Designing a minibinder against an integrase DNA-binding domain-containing protein

The target is an integrase DNA-binding domain-containing protein from Acidobacteriaceae.

Target sequence, possibly a single domain: MALTIEEIENAKPKDKKYKLADGGGLCLLIQPWGGKFWLWRYRFDGTEKNMTFGEYPLIGPKDARELHFAAKKLLASGINPMAERKAEAEAKQQEVKVLQREADNSFEKVARKWWAW

Starting minibinder: ESAFEKMAKMVKEAIKKQKGKKKKELKKLFEKFAKEYKENGPDAETNPYFLDKFLEFMDKVFDILDND

Predicted structure:
């Protein structure tokens, strides 16, 4: 039922993305370019939601299952885990903006060039 | 080279191969994502919320590319 390391490592990219189930709605998403991402599909307030837990191999299956379990506990308590993540990310983003005001903006120039069209 | 950088190169190359409405749509989508990347700062690639946005962006890119 749960994915083994061997199954994860042997999952080859295909022309289209695909998923390998780990159980409880947790899956490993294999992208055509080779990226492997932990994804959890759940339902909240009558709609389906998707939540990521990280990229394999940086986030291994044990870590992904721990994150999945923590998110499931929030859901069972009536809390949208994605809303919690968004609130945490917004707080961190505000802190980053304060630091950028005080620091050289060289990172923004590099990031703008790299990601600009 | 990070997975995000590899993906960004792939998307830019894919956009260059497109023409007309599809190219314009992909460029607009890429520019919107690039703005979100900048707003997340130097930790963007390790931010779980940004990773959610990144995978949504990739889904849209592949949907547009598969529409021919």
């Amino acid at each position: 039922m749960a994915l083994t390391i061997e199954e994860i490592e042997n999952a080859k990219p295909k022309d289209k993305k695909y998923k390998l189930a780990d159980g409880g709605g947790l899956c490993l998403l294999i992208q055509p370019w080779g990226g492997k991402f932990w994804l959890w599909r759940y339902r909240f307030d009558g709609t389906e939601k998707n939540m990521t837990f990280g990229e394999y191999p940086l986030i291994g299956p044990k870590d992904a299952r721990e994150l999945h379990f923590a998110a499931k506990k929030l859901l069972a308590s009536g809390i949208n885990p994605m809303a919690e993540r968004k609130a945490e990310a917004e707080a961190k983003q505000q802190e980053v903006k304060v630091l950028q005001r005080e620091a050289d903006n060289s990172f923004e120039k590099v990031a703008r060039k790299w990601w600009a069209w | 080279e990070s997975a995000f950088e590899k993906m960004a190169k792939m998307v830019k190359e894919a956009i260059k191969k497109q023409k007309g409405k599809k190219k314009k749509e992909l460029k607009k989508l890429f520019e919107k994502f690039a703005k979100e990347y900048k707003e997340n700062g130097p930790d963007a690639e390790t931010n779980p919320y940004f990773l959610d946005k990144f995978l949504e962006f990739m889904d849209k890119v592949f949907d547009i590319l598969d529409n021919d």

Every structure and binding outcome here comes from computation rather than experiment.

The first mutant changes P to G at position 48, in the binder's third helix, where the proline rests against target R85. We expect binding on par with the starting design, which is retained. The glycine backbone hydrogen bonds to R85, perhaps making up for the missing ring.

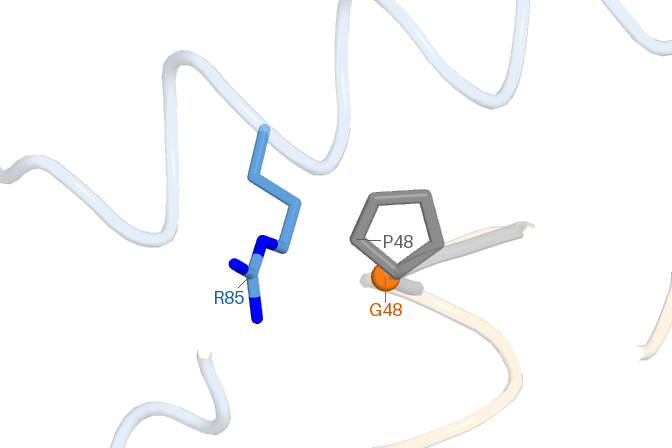
P to G at position 48 beside target R85, with the old side chain gray, the new one orange and target residues blue. Each close-up shows one of several predicted models, with close polar atoms joined by dashes; the text counts only contacts that most of the models share.

The next mutant changes E to M at position 5 and L to R at position 55. Binder E5, in the first helix, touches target W114, while L55, in the third, lies against target F37. Together the edits produce a predicted loss in binding and are dropped. The mutant cannot be placed reliably on the target, so its contacts are unknown. A charge beside an aromatic ring in a nonpolar patch may be costly, but either edit could be responsible.

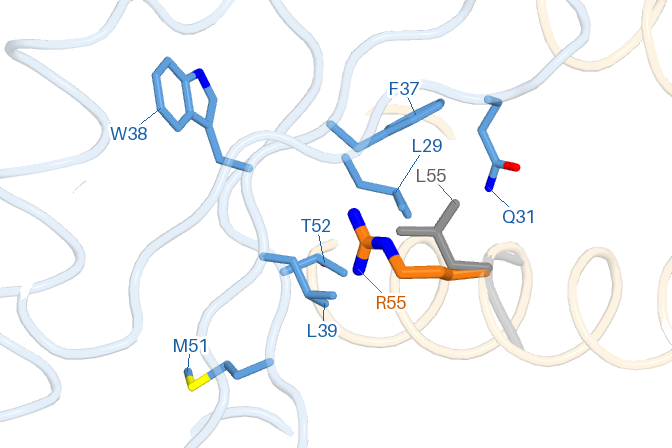
L to R at position 55, overlaid on the earlier pose, among target residues including L29, F37, L39 and T52.

Now consider Y to F at position 37, in the second helix, where the tyrosine contacts target A111 and W115. This binder is predicted to bind about as strongly as the starting design, and the edit is not kept. The hydroxyl may be dispensable, although the mutant's pose is too uncertain to show what the ring does.

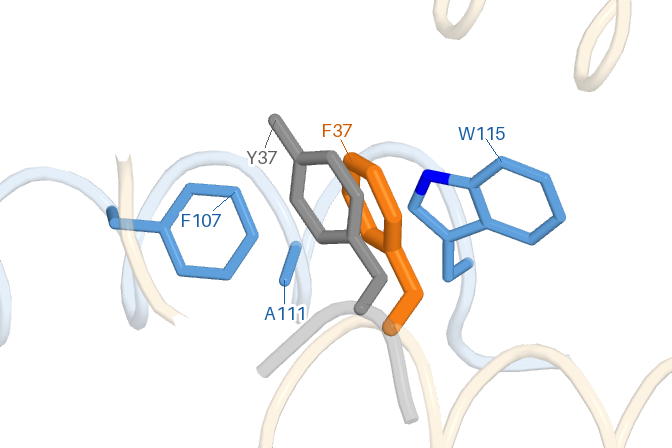
Y to F at position 37, with target F107, A111 and W115.

Binder M10, in the first helix, leans on W33 in a target loop. If we change M to Y at position 10, predicted binding goes up, making this the best design so far. The tyrosine reaches both P32 and W33 of the target, and its flat ring probably suits these two cyclic side chains better than a flexible methionine does. Elsewhere, binder K38 gains contact with target A111, and binder L55 with target L29.

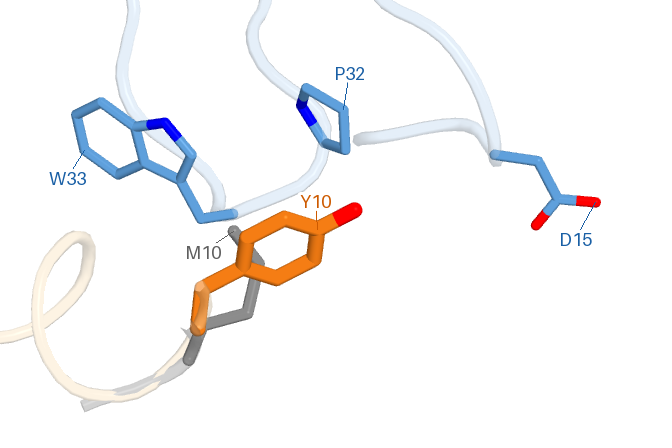
M to Y at position 10, with target D15, P32 and W33.

With Y10 in place, P to G at position 48 comes up again. Here the proline touches target R85, and its backbone hydrogen bonds to target T52. We expect binding to match the best design so far, so proline stays. The glycine backbone bonds to R85 instead, binder D43 forms a salt bridge with target K92, and binder L51 meets target T52. The exchange appears roughly even.

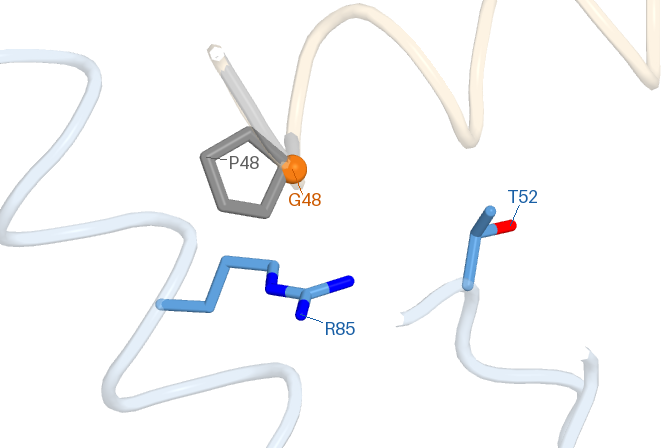
P to G at position 48, with target T52 and R85.

Another mutant changes E to Q at position 39 and D to Q at position 52. Binder E39 only grazes target Q93 and Q100. Binder D52, in the third helix, hydrogen bonds to the backbone and side chain of target T52, touches M82 and forms a salt bridge with R85. The pair produces no net change in computed binding and is set aside. Binder Q39 remains peripheral, while Q52 bonds to the backbone of target N50 and T52 and lies against target M51, T52 and M82. These contacts may offset the lost salt bridge.

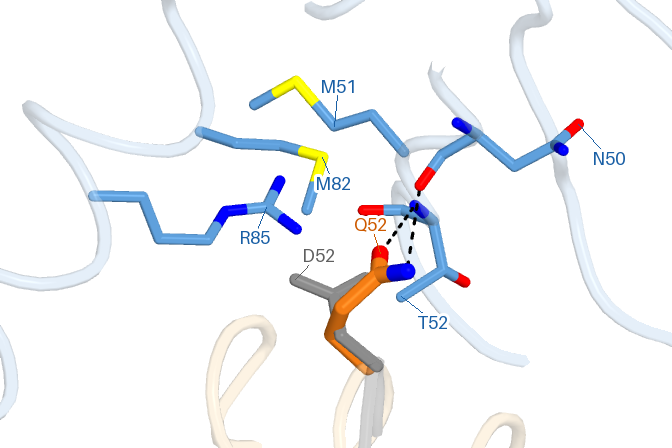
D to Q at position 52, with target N50, M51, T52, M82 and R85.

Next comes F to D at position 62, farther along the third helix, where the phenylalanine sits against target P32. This binder is predicted to bind more strongly than the best design so far and replaces it. The aspartate gives up the P32 contact and forms a salt bridge with target K17. Pairing with a loop lysine is plausibly worth more here than a small nonpolar contact.

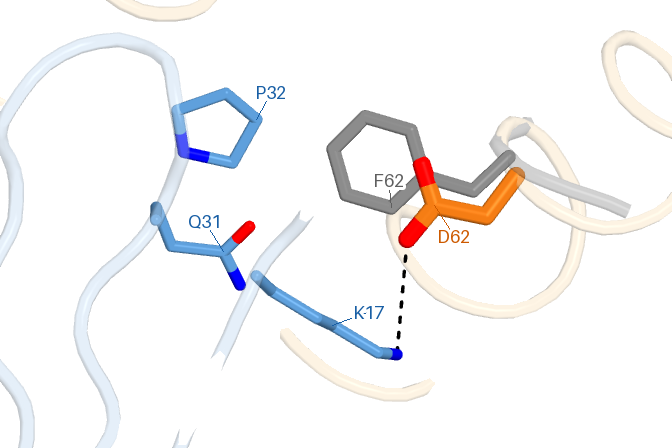
F to D at position 62, with target K17, Q31 and P32.

In this design, binder E5 both touches and hydrogen bonds to target W114. If we change E to R at position 5, modelled binding stays flat, and glutamate is retained. Arginine loses the hydrogen bond but still lies against the tryptophan, which binder S2 now also touches. Tolerance of a charge reversal suggests that charge matters little at this position.

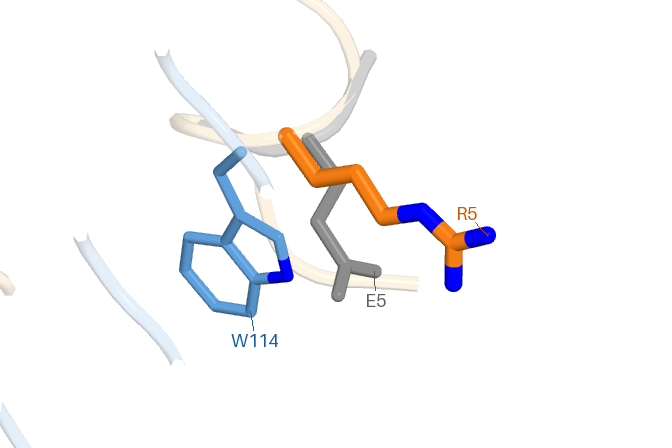
E to R at position 5, with target W114.

Two third-helix edits follow, Y to D at position 49 and M to N at position 58. Binder Y49 lies along R85, K86 and A89 of a target helix, while M58 only brushes target Q31 and W33. We expect stronger binding than for the best design so far, and both edits are carried forward. Binder D49 keeps contact with R85 and K86 and adds a salt bridge to R85. Binder N58 settles against Q31 and W33, hydrogen bonding to the latter. Elsewhere, binder F57 meets target W115, and binder D62 loses its bridge to target K17. Both new side chains seem to find suitable polar partners, so neither can take the credit alone.

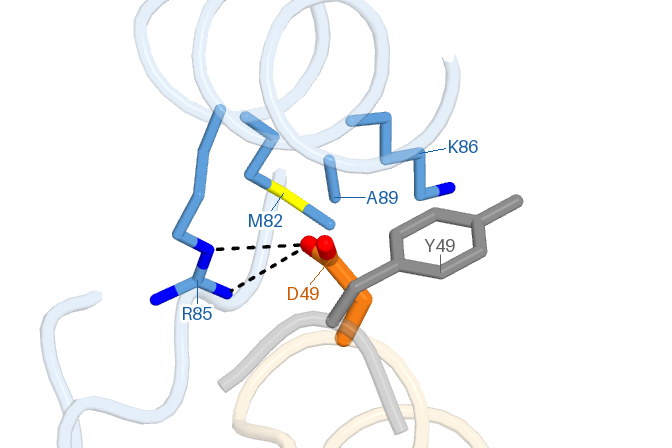
Y to D at position 49, with target M82, R85, K86 and A89.

The next mutant changes I to Y at position 15 and L to S at position 51. Binder I15, in the first helix, touches target W117, and L51, in the third, covers target T52 and G54. The edits produce a large loss in predicted binding and are discarded. Binder Y15 still touches W117 and S51 hydrogen bonds to T52, while contacts around target W114 and W115 rearrange. Serine may be too small to replace the leucine's packing, though the bulky tyrosine could also disturb the fit.

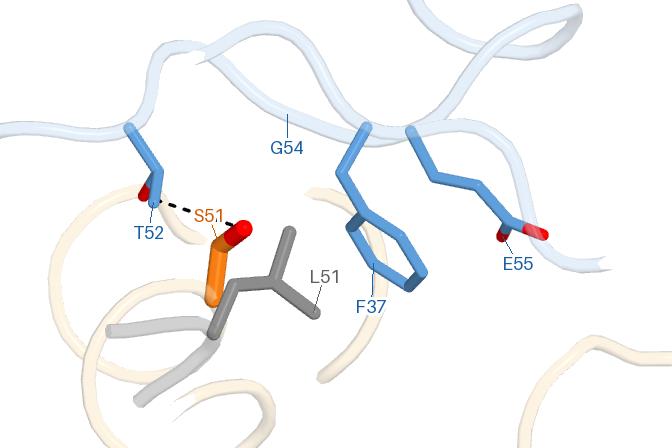
L to S at position 51, with target F37, T52, G54 and E55.

Now take L to F at position 55, where the leucine nestles among L29, F37, L39 and T52 on the target's strands. This binder is predicted to bind far more weakly than the best design so far, so leucine stays. Phenylalanine touches the same residues, so its partners alone do not explain the drop. However, binder D49 loses its salt bridge to target R85, and binder L51 and K38 lose contact with target T52 and E108, respectively. The larger, stiffer ring may wedge the surfaces apart.

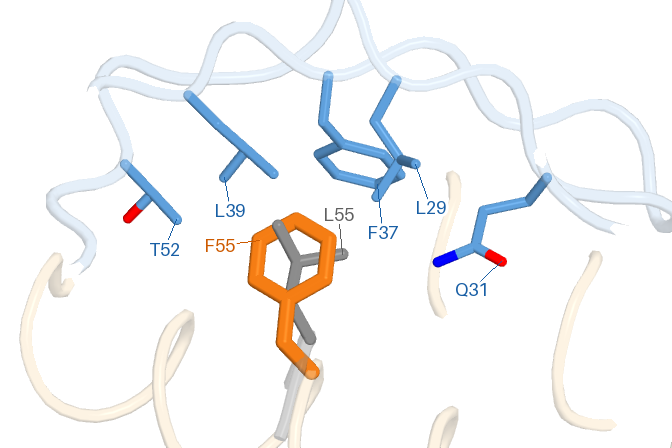
L to F at position 55, with target L29, Q31, F37, L39 and T52.

Binder D49 pairs with target R85 and touches K86, while binder N58 contacts target Q31 and hydrogen bonds to W33. If we change D to S at position 49 and N to D at position 58, predicted binding goes down sharply, and neither edit is kept. The serine scarcely reaches the target helix. Binder D58 bridges to target K17 and hydrogen bonds to Q31 but leaves W33, as does binder K6, and packing around binder L51 and L55 thins. The new polar contacts apparently cannot repay these losses, although the two edits' effects are not separated.

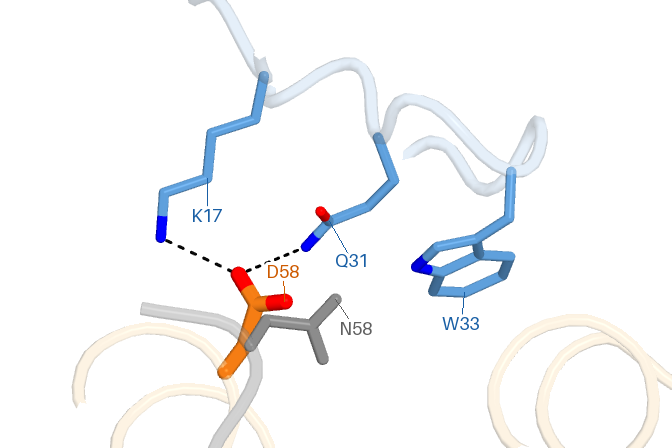
N to D at position 58, with target K17, Q31 and W33.

Another mutant changes F to M at position 4, in the first helix, where the ring rests on target W115. We expect binding on par with the best design so far, which stands unchanged. Methionine only skims target W114 and W115, suggesting that the aromatic contact contributes little.

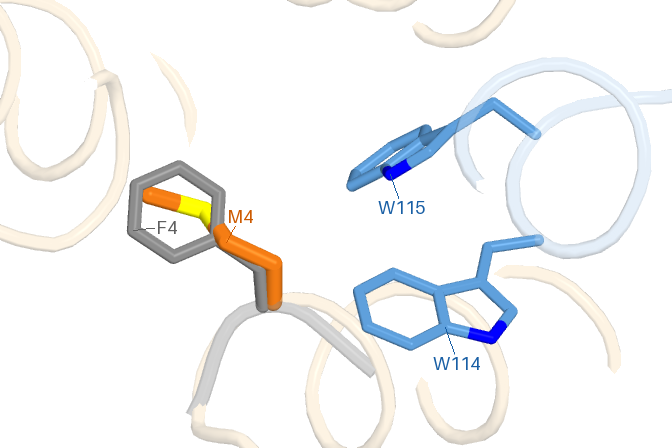
F to M at position 4, with target W114 and W115.

Next, K to E at position 12 accompanies P to A at position 48. Binder K12 hydrogen bonds to the backbone of target W114 and A116 and touches W117, while binder P48 meets target R85. The pair produces a loss in computed binding and is dropped. Alanine still touches R85, but E12 finds no lasting partner, and binder F4, E5 and A8 lose contacts with target W114 and W115. Glutamate cannot donate hydrogen bonds to backbone carbonyls as lysine can, which may explain the loss, though alanine could contribute too.

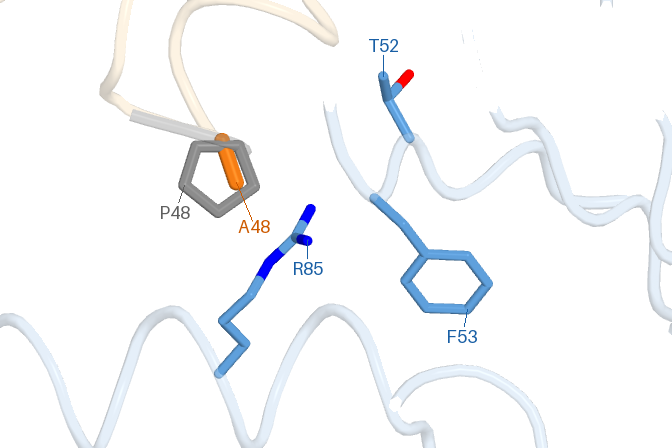
P to A at position 48, with target T52, F53 and R85.

Now consider L to M at position 51 with N to S at position 67. Binder L51 lies on target T52 and G54, while N67, in the binder's tail, has no stable contact. This binder is predicted to bind more strongly and becomes the best design so far. The pose shifts, and the methionine reaches target F37, while S67 stays free. Binder F4, E5 and A8 again lose their contacts with target W114 and W115, so these appear dispensable, and binder E45 approaches the like-charged target E55. A flexible nonpolar side chain may seat the helix better, but its effect is not isolated from the serine's.

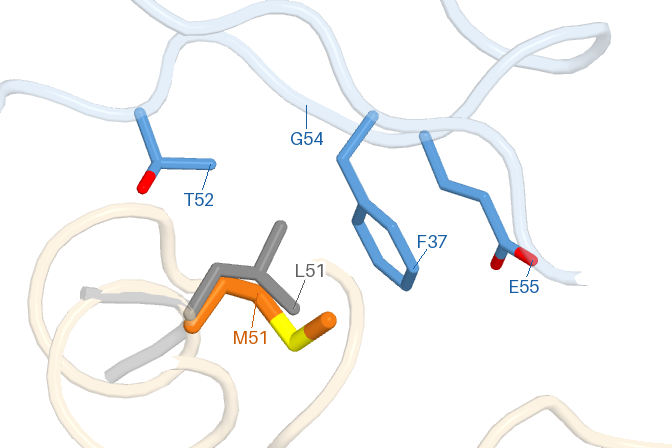
L to M at position 51, with target F37, T52, G54 and E55.

Binder P48 still touches target R85, and binder F54, in the third helix, contacts target W33 and F37. If we change P to G at position 48 and F to M at position 54, modelled binding falls steeply, and both edits are rejected. The pose shifts, leaving glycine only faintly in touch with target T52 and R85. Methionine retains W33 and F37, and first-helix contacts with target W114 and W115 return. Since glycine alone is tolerated in earlier designs, suspicion falls on the lost aromatic ring, although glycine's flexibility may cost more in this setting.

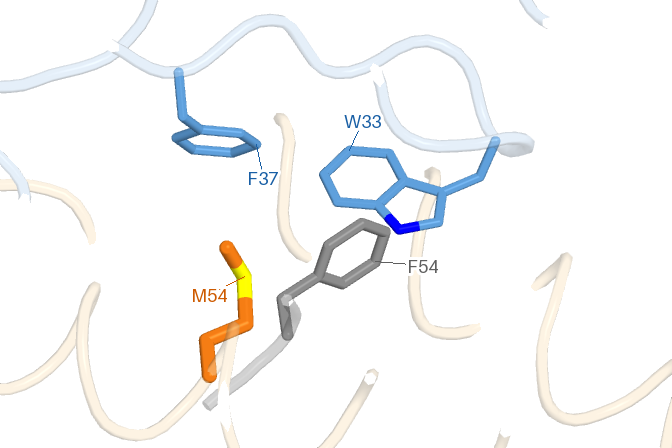
F to M at position 54, with target W33 and F37.

The best design overall carries M to Y at position 10, Y to D at 49, L to M at 51, M to N at 58, F to D at 62 and N to S at 67. It is predicted to bind far better than the starting design, and its interface is modelled with confidence.

Final sequence: ESAFEKMAKYVKEAIKKQKGKKKKELKKLFEKFAKEYKENGPDAETNPDFMDKFLEFNDKVDDILDSD

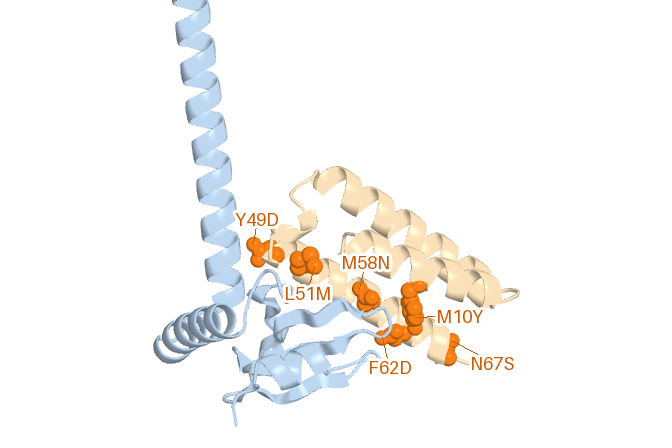
The final complex, with the target pale blue, the binder pale orange and side chains that differ from the start as orange spheres.

For this target, the predictions favor a binder whose third helix lays nonpolar side chains across the strands and the W33 loop. Binder F54 meets target W33 and F37, binder M51 meets F37, and binder L55 fits against target L29, F37 and T52. The first helix helps enclose target W33 with A3, K6, M7 and a tyrosine at position 10, which also reaches target P32. A neutral asparagine at binder position 58 adds a hydrogen bond to W33.

Around this core, the predictions favor acidic side chains facing the target's basic ones. Binder D49 and D52 pair with target R85, D59 with K17, and D66 with K16, although glutamine appears acceptable at 52. Aspartate is preferred to phenylalanine at 62, even though its salt bridge does not persist. The clearest thing to avoid is phenylalanine at 55. Judging only from paired edits, the predictions also discourage arginine at 55, serine at 49 or 51, aspartate at 58, methionine at 54 and glutamate at 12.